The binder covered a patch of an N-acetyltransferase domain-containing protein from Bacillota, made up of one face of a helix, the loop leading into it and the neighbouring strands. All structures and outcomes here were computed, and every statement about binding rests on a predicted interface rather than a measurement.

Target sequence: MKLEDLKCVDNNINLDKYIEYREYTKSNMQYPEWLGDFTKEDLKELLDNGTKIWIYYLDNDFVCSMMSIPSNEEDMVKFDLDFDYKEVIDYGPMFVNPKYVGNNLQYQMLKYLDEYVKSKGYKIAIGTIHPDNIYSINNLIKDGFVLTGMRSFKRGPRNIYVKKLINK

Starting binder: GYRLSPEEIERYKAVMERYKAKLEASGAKEYSPGRVALEALRLFLIAAEQGNPELVEALLPQAEAVERELEQ

This is the structural model for those sequences.
Amino acid sequence: MKLEDLKCVDNNINLDKYIEYREYTKSNMQYPEWLGDFTKEDLKELLDNGTKIWIYYLDNDFVCSMMSIPSNEEDMVKFDLDFDYKEVIDYGPMFVNPKYVGNNLQYQMLKYLDEYVKSKGYKIAIGTIHPDNIYSINNLIKDGFVLTGMRSFKRGPRNIYVKKLINK
Amino acid sequence: GYRLSPEEIERYKAVMERYKAKLEASGAKEYSPGRVALEALRLFLIAAEQGNPELVEALLPQAEAVERELEQ
Repeated sequence: MKLEDLKCVDNNINLDKYIEYREYTKSNMQYPEWLGDFTKEDLKELLDNGTKIWIYYLDNDFVCSMMSIPSNEEDMVKFDLDFDYKEVIDYGPMFVNPKYVGNNLQYQMLKYLDEYVKSKGYKIAIGTIHPDNIYSINNLIKDGFVLTGMRSFKRGPRNIYVKKLINK
Repeated sequence: GYRLSPEEIERYKAVMERYKAKLEASGAKEYSPGRVALEALRLFLIAAEQGNPELVEALLPQAEAVERELEQ
């Protein structure tokens, strides 16, 4: 299954459906707290501030979703990072419908995001992942992210991964 | 990919325990470079025991760097 063969919705996102898909995915996870919990109001504000959401479908069936979130000055402090926040993008929540797990979709989404955010002028990508989420960590490291820090947050511990995006 | 032998796995487990003790003795803080290196070594050993040779190869430089630091 290739990401480019799926129908993609990447504008005018139906936030109720997005949350439905996220919660369905969480209900099938051993540790639902590993996946984020943005409210509908949070998502509206994120979208107003430059966040982009993708939802992928196979024959009207939800397959996977990803998000890119422009960073800000507060994030640099929060993650103990010494970058220009204007050059930094956060690879936000990324999840795959359990029915379609095993198709390497998370890695394919990372590769797509890498090219997309480079085309928008970003130099640095951030991913934060629970230290026991080995599957997601494997995909980040395979995509060239480097572990640079760790933080304890309200939702639990997070490892902070950074990728320097190189335009060739 | 790279696969660790059982002997290499035991060697890096010992490296991890020695490095952990070094960090505790030094009073290293949660976000120090040493704590990050320890986490990378933890991931390396998980990958080795799960038989994930691509991840082992990707983390090997960090594991070797920790071992070299201990040999100083």

The binder had 72 residues, so all higher residue numbers belong to the target. Binder Tyr31, in a loop, lay against Met150 and Arg151 and hydrogen-bonded to the backbone of Ser152. From the binder's second helix, Val36 and Glu39 met the strands, Arg42 reached the loop at Pro131 and Asp132, and Leu43 and Ile46 touched Ile137 and Ile134, respectively, on the target helix. Leu55 and Leu59, in the third helix, shared the target's Ile141.

## Step 1

Leu43Thr, Leu55His and Leu59Trp together had a strongly negative predicted effect. The leucines had covered the target's Ile137, Asn138 and Ile141, and the variant could not be docked with confidence. More polar or bulkier side chains may have suited this largely nonpolar face poorly, though no single substitution could be blamed.

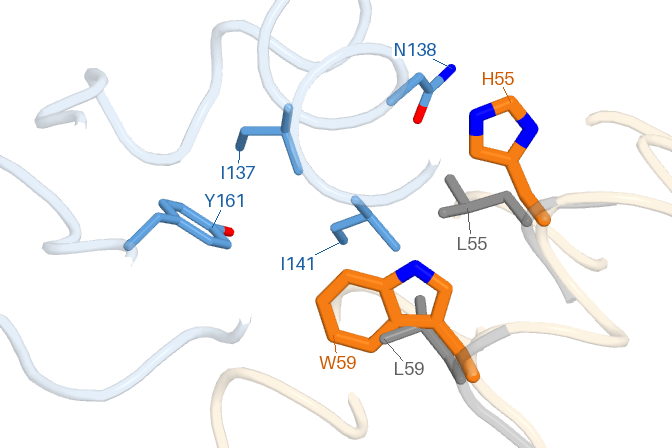
Leu55His and Leu59Trp overlaid on the earlier pose near Ile137, Asn138 and Ile141, with old side chains gray, new ones orange and target residues blue. Only one of the repeated predictions is pictured each time, with dashes for its possible hydrogen bonds; the description keeps to bonds found in a majority of the models.

## Step 2

With Arg35Pro, Val36Tyr and Gln50Leu, predicted affinity fell sharply, and no reliable pose remained. Arg35 and Gln50 had only grazed the target, whereas Val36 had rested on Leu147, Thr148 and Gly149. Tyrosine might have crowded that strand, or proline might have disturbed the binder's second helix.

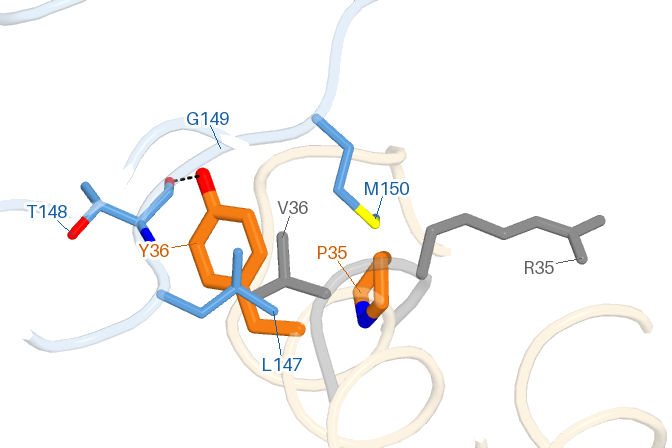
Val36Tyr and Arg35Pro beside the target strand from Leu147 to Met150.

## Step 3

The variant carrying Arg35Met, Glu39Gln and Arg42Asn was expected to be a much weaker binder. Glu39 had hydrogen-bonded to the target's Asn159, and Arg42 had formed a salt bridge with Asp132. The new placement was uncertain, but removing three charges at once plausibly upset these polar pairings.

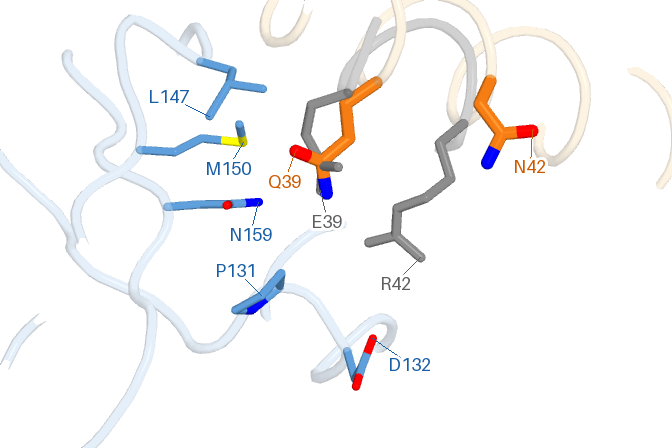
Glu39Gln and Arg42Asn with target Pro131, Asp132, Leu147, Met150 and Asn159.

## Step 4

Glu39Leu alone made predicted affinity fall steeply. The glutamate had lain against the target's Leu147, Met150 and Asn159 while hydrogen-bonding to the last. Leucine offered nonpolar surface but could not make that bond, and the lack of a dependable pose suggested that packing alone was insufficient here.

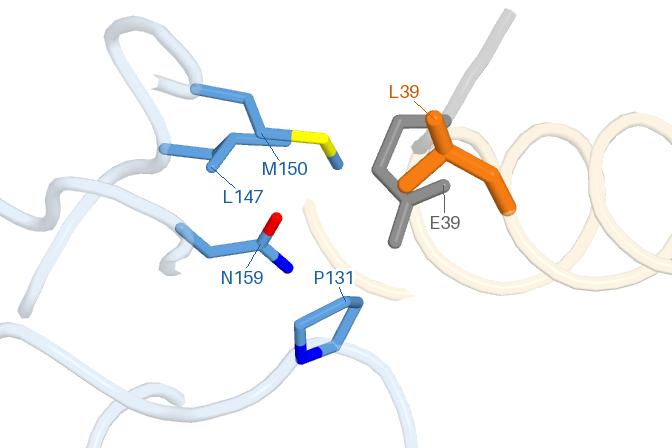
Glu39Leu among target Pro131, Leu147, Met150 and Asn159.

## Step 5

The predicted effect of Glu30Met, Leu43Phe and Leu55Met was negative. Glu30 had only brushed the target, but both leucines had sat on its helix. Their replacements stayed hydrophobic, so shape may have mattered, although the unresolved pose and simultaneous substitutions left the cause open.

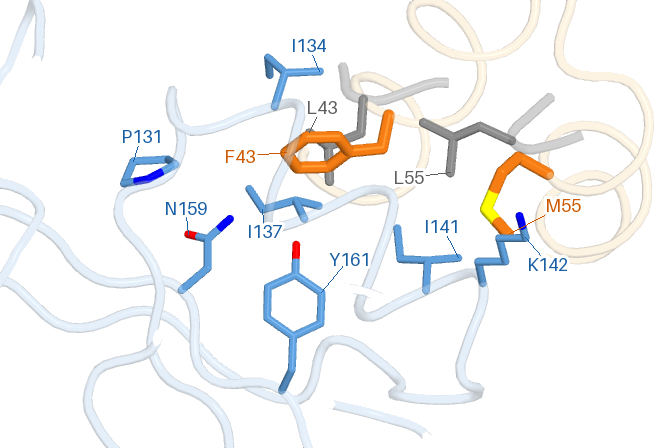
Leu43Phe and Leu55Met near target Ile134, Ile137, Ile141 and Lys142.

## Step 6

Leu59Asn was expected to give a weaker binder. Leu59 had packed against the target's Ile141, and no trustworthy arrangement emerged without it. Asparagine is similar in size but polar, so it probably made a poor partner for an isoleucine.

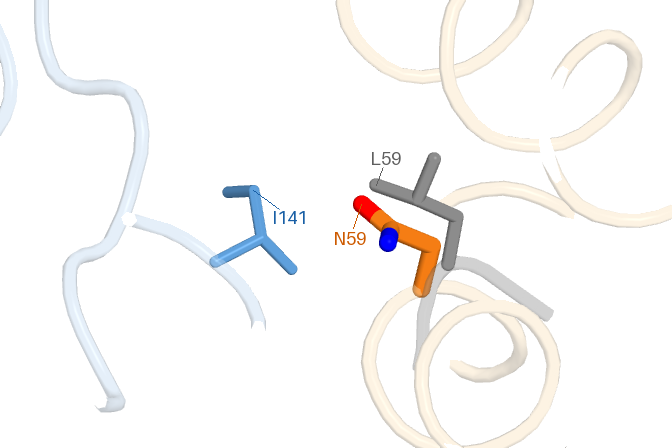
Leu59Asn next to target Ile141.

## Step 7

Predicted affinity fell with Glu39Gln, Gln50His and Leu55Phe, and the binding position became uncertain. The original residues had met the target at Asn159, Ile134 (only lightly) and Ile141, respectively. Glutamine could still hydrogen-bond in principle but lacked glutamate's charge, and phenylalanine added bulk; either might have contributed.

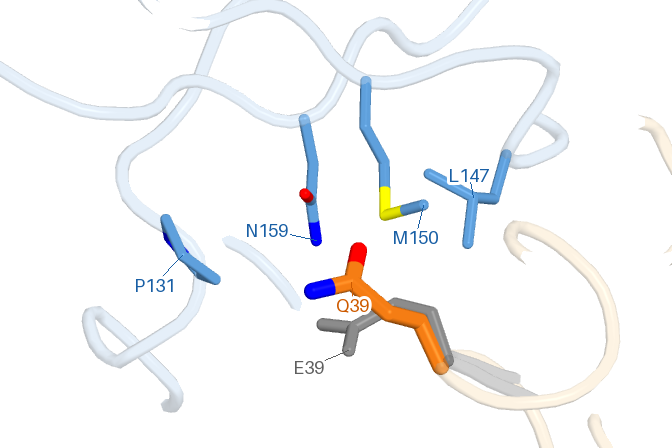
Glu39Gln overlaid on the earlier pose near target Leu147, Met150 and Asn159.

## Step 8

Leu55Lys had a large negative predicted effect. Leucine had nestled against the target's Asn138 and Ile141, while the lysine variant found no convincing pose. A long, positively charged side chain was probably ill suited to a spot beside both Ile141 and the target's own Lys142.

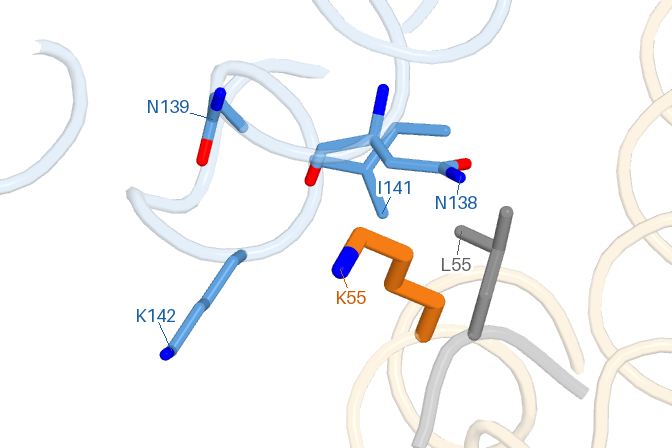
Leu55Lys facing target Asn138, Ile141 and Lys142.

## Step 9

After Arg42Glu, the design was expected to bind far more weakly. Arginine had donated a hydrogen bond to the backbone of the target's Pro131 and paired with Asp132. Glutamate could do neither and would be likely to repel the aspartate, which may explain why the complex was no longer confidently modelled.

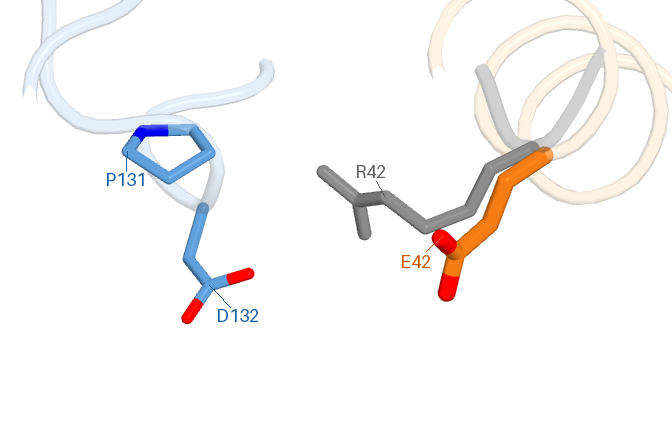
Arg42Glu overlaid on the earlier pose beside target Pro131 and Asp132.

## Step 10

Ala58Pro left predicted affinity essentially unchanged. In the third helix, proline packed against the target's Ile141, which alanine had hardly reached. Binder Tyr31 gained packing on Ser152, and Glu54 and Leu55 on Lys142, but Arg42 lost its salt bridge to Asp132. The gains and loss may have cancelled, and the substitution was not kept.

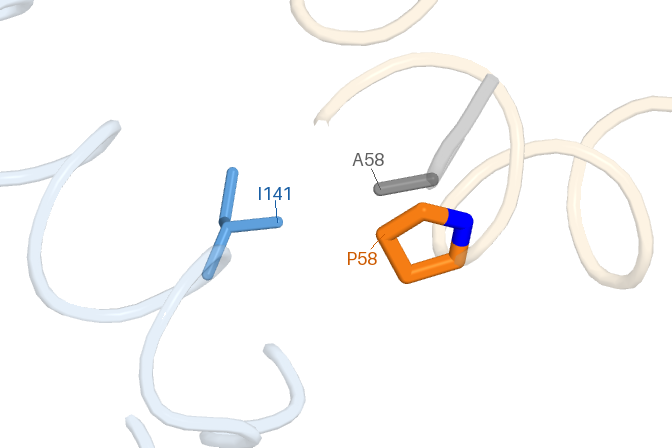
Ala58Pro beside target Ile141.

## Step 11

For Val36Ser, the predicted effect was negative. Valine had covered the target strand from Leu147 to Gly149, and the serine variant could not be placed reliably. The smaller, polar side chain probably supplied too little nonpolar surface there.

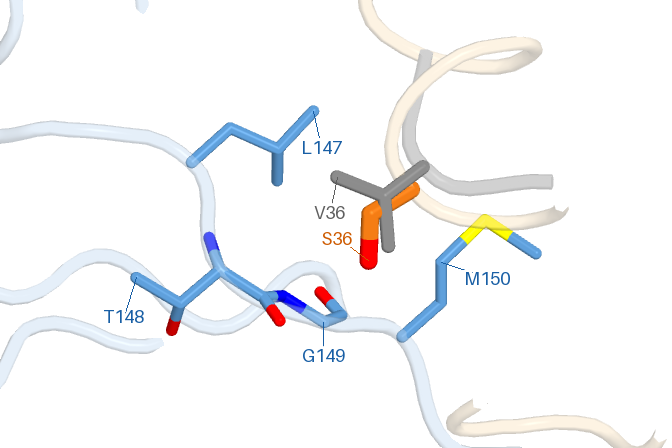
Val36Ser against target Leu147, Thr148, Gly149 and Met150.

## Step 12

Glu39Trp caused a large fall in predicted affinity, leaving no credible pose. A bulky ring replaced the carboxylate that had bonded to the target's Asn159, between Leu147 and Met150. Together with the leucine result, this suggested that the site favored glutamate's particular shape and polarity.

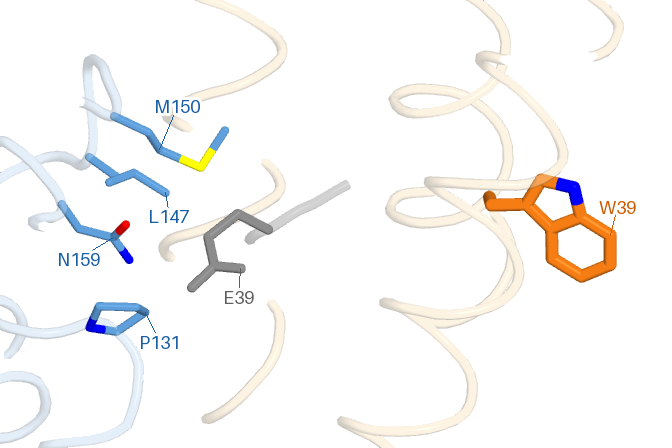
Glu39Trp overlaid on the earlier pose among target Leu147, Met150 and Asn159.

## Step 13

Combining Val36Gln, Leu55Trp and Ala58Val gave what was expected to be a far weaker binder. The first two enlarged residues that had fitted against the target's strand and helix, while Ala58 had only skimmed Ile141. Crowding was plausible, but the pose was too uncertain to show it. The starting sequence remained the best design so far.

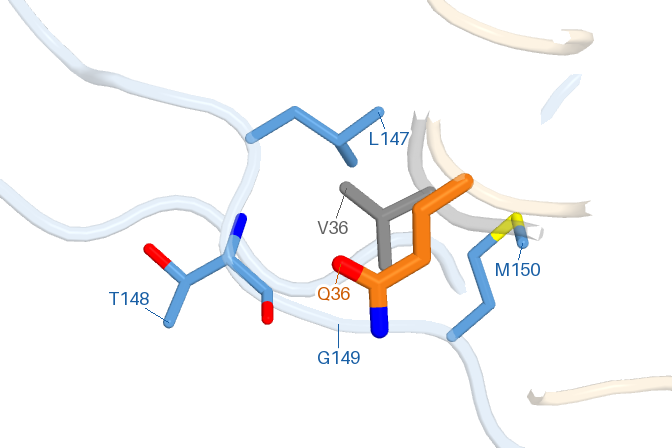
Val36Gln over the target strand from Leu147 to Met150.

## Step 14

Predicted affinity rose with Ala47Phe. Alanine, in the second helix, had made no steady contact, whereas phenylalanine packed against the target's Ile134, Ile137 and Asn138. Binder Glu54 also came to rest on Lys142. The ring apparently filled unused space over the hydrophobic helix face without displacing existing contacts, and this became the best design so far.

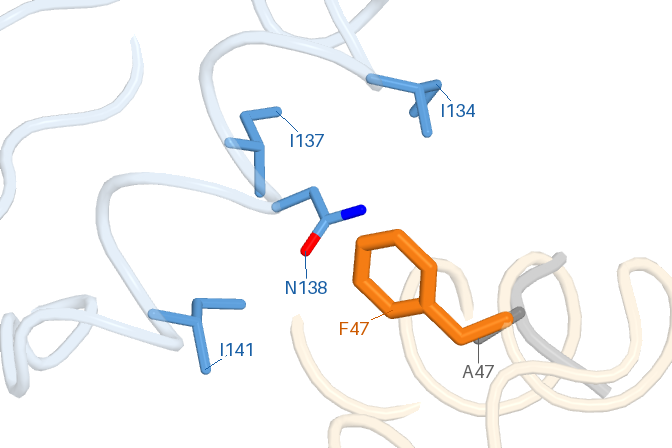
Ala47Phe against target Ile134, Ile137, Asn138 and Ile141.

## Step 15

Leu55Val, made on the Phe47 design, had a positive predicted effect and was carried forward. Both leucine and valine touched the target's Asn138, Ile141 and Lys142, so the contacts did not explain the gain. A compact nonpolar side chain may simply have fitted better, in keeping with the earlier setbacks involving larger or charged residues here.

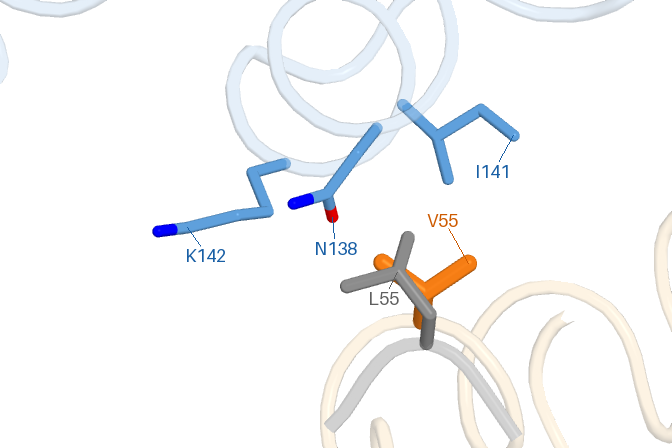
Leu55Val beside target Asn138, Ile141 and Lys142.

## Step 16

With Val36Met, predicted affinity fell below that of the best design so far. Methionine kept contact with the target's Thr148 and Gly149 but exchanged Leu147 for Met150, and binder Glu39 stopped packing on Asn159. Since serine had also lost ground, the position seemed to need valine's size as well as its hydrophobicity.

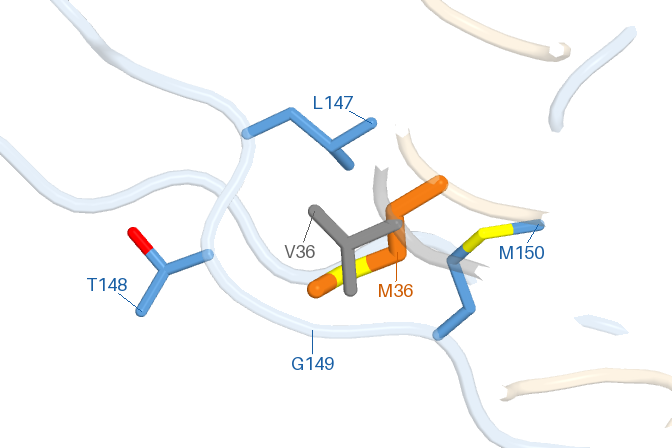
Val36Met along target Leu147, Thr148, Gly149 and Met150.

## Step 17

Glu54Phe was expected to make the binder much weaker. Glu54, in the third helix, had lain against the target's Lys142, and the variant had no well-defined placement. No salt bridge had been modelled there, but a negative charge near the lysine may still have helped in a way that an aromatic ring could not.

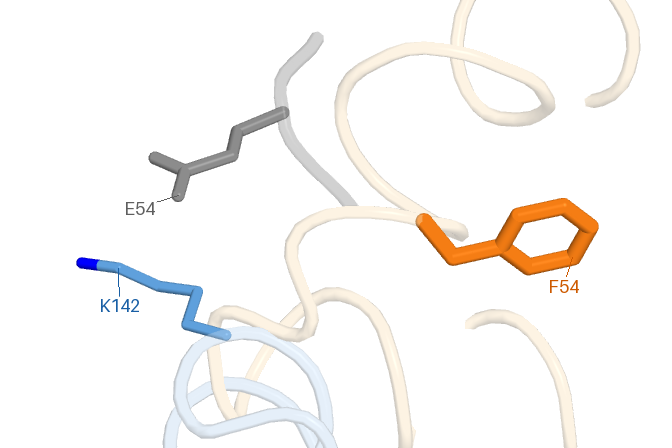
Glu54Phe overlaid on the earlier pose next to target Lys142.

## Step 18

The predicted effect of Arg42Glu, Glu54Arg and Leu59Arg was strongly negative, with no dependable pose. Judging from the old contacts, the substitutions set like charges against the target's Asp132 and Lys142 and put a charge beside Ile141. Arg42Glu had been very unfavorable alone on the starting design, so the share of the other two was unclear.

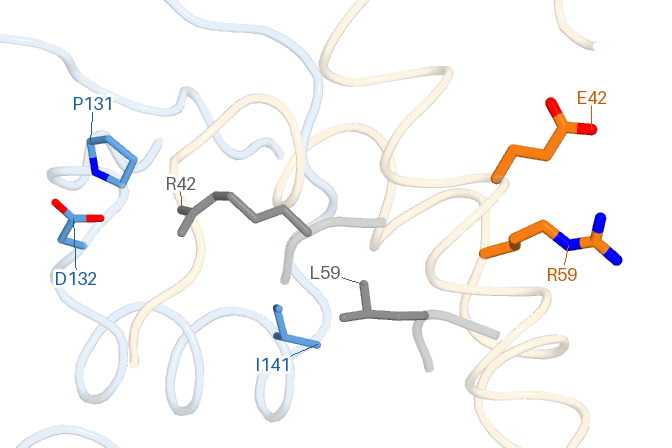
Arg42Glu and Leu59Arg overlaid on the earlier pose near target Pro131, Asp132 and Ile141.

## Step 19

The design with Lys22His, Glu30Lys and Pro53Glu was expected to be a stronger binder, and all three were kept. In the binder's loop, Lys30 hydrogen-bonded to the target's Ser152, which glutamate had scarcely touched. Positions 22 and 53, in the first and third helices, made no steady contact before or after. The new bond was a possible cause, but effects on the binder's own fold could not be excluded.

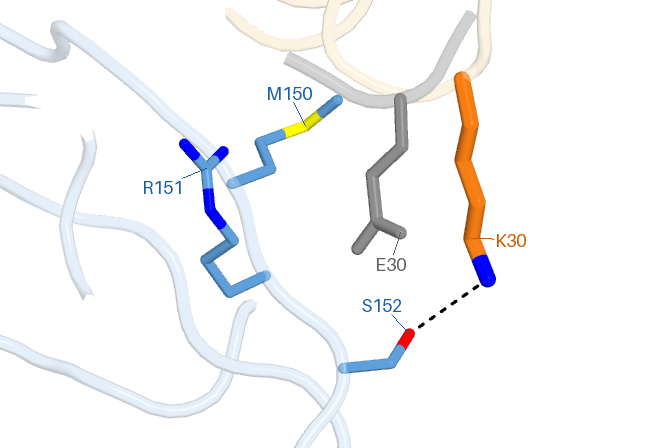
Glu30Lys near target Met150, Arg151 and Ser152.

## The resulting design

The best design overall carried Lys22His, Glu30Lys, Ala47Phe, Pro53Glu and Leu55Val. It was expected to be a much stronger binder than the start, and its interface was confidently modelled.

Final binder: GYRLSPEEIERYKAVMERYKAHLEASGAKKYSPGRVALEALRLFLIFAEQGNEEVVEALLPQAEAVERELEQ

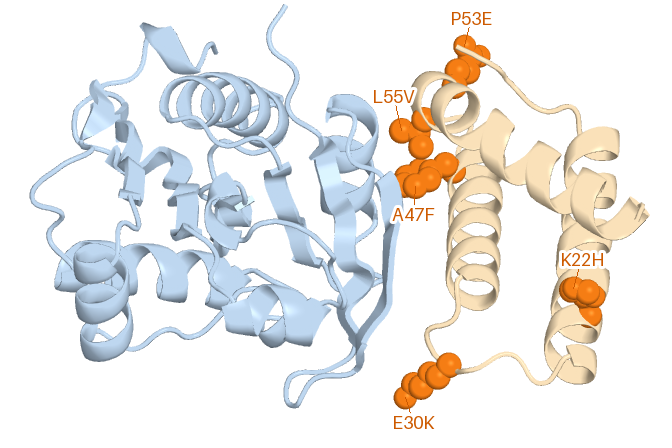
The whole final complex, with the target pale blue, the binder pale orange and side chains that differ from the start as orange spheres.

## What the target wanted

On the target helix, the predictions favored hydrophobic cover for Ile134, Ile137 and Ile141: binder Leu43, Ile46 and Leu59, an aromatic ring at 47 and a compact valine at 55. On the strand from Leu147 to Gly149, they preferred Val36 to both a smaller polar residue and a longer nonpolar one.

Around that core they favored specific polar partners, with binder Glu39 bonded to Asn159, Glu54 beside Lys142 and Arg42 bonded to the backbone of Pro131. The final model lacked the Arg42 salt bridge to Asp132, so that pairing appeared dispensable. Binder Lys30 and Tyr31 hydrogen-bonded to Ser152, and Asn52 to Asn138, although none of these was tested alone.

The predictions argued against hydrophobic replacements for Glu39 or Glu54, an acid at 42, lysine at 55 and a polar residue at 59. Added bulk was favored at 47, where a small side chain had left hydrophobic target surface within reach, but not at the already snug positions 36 and 39.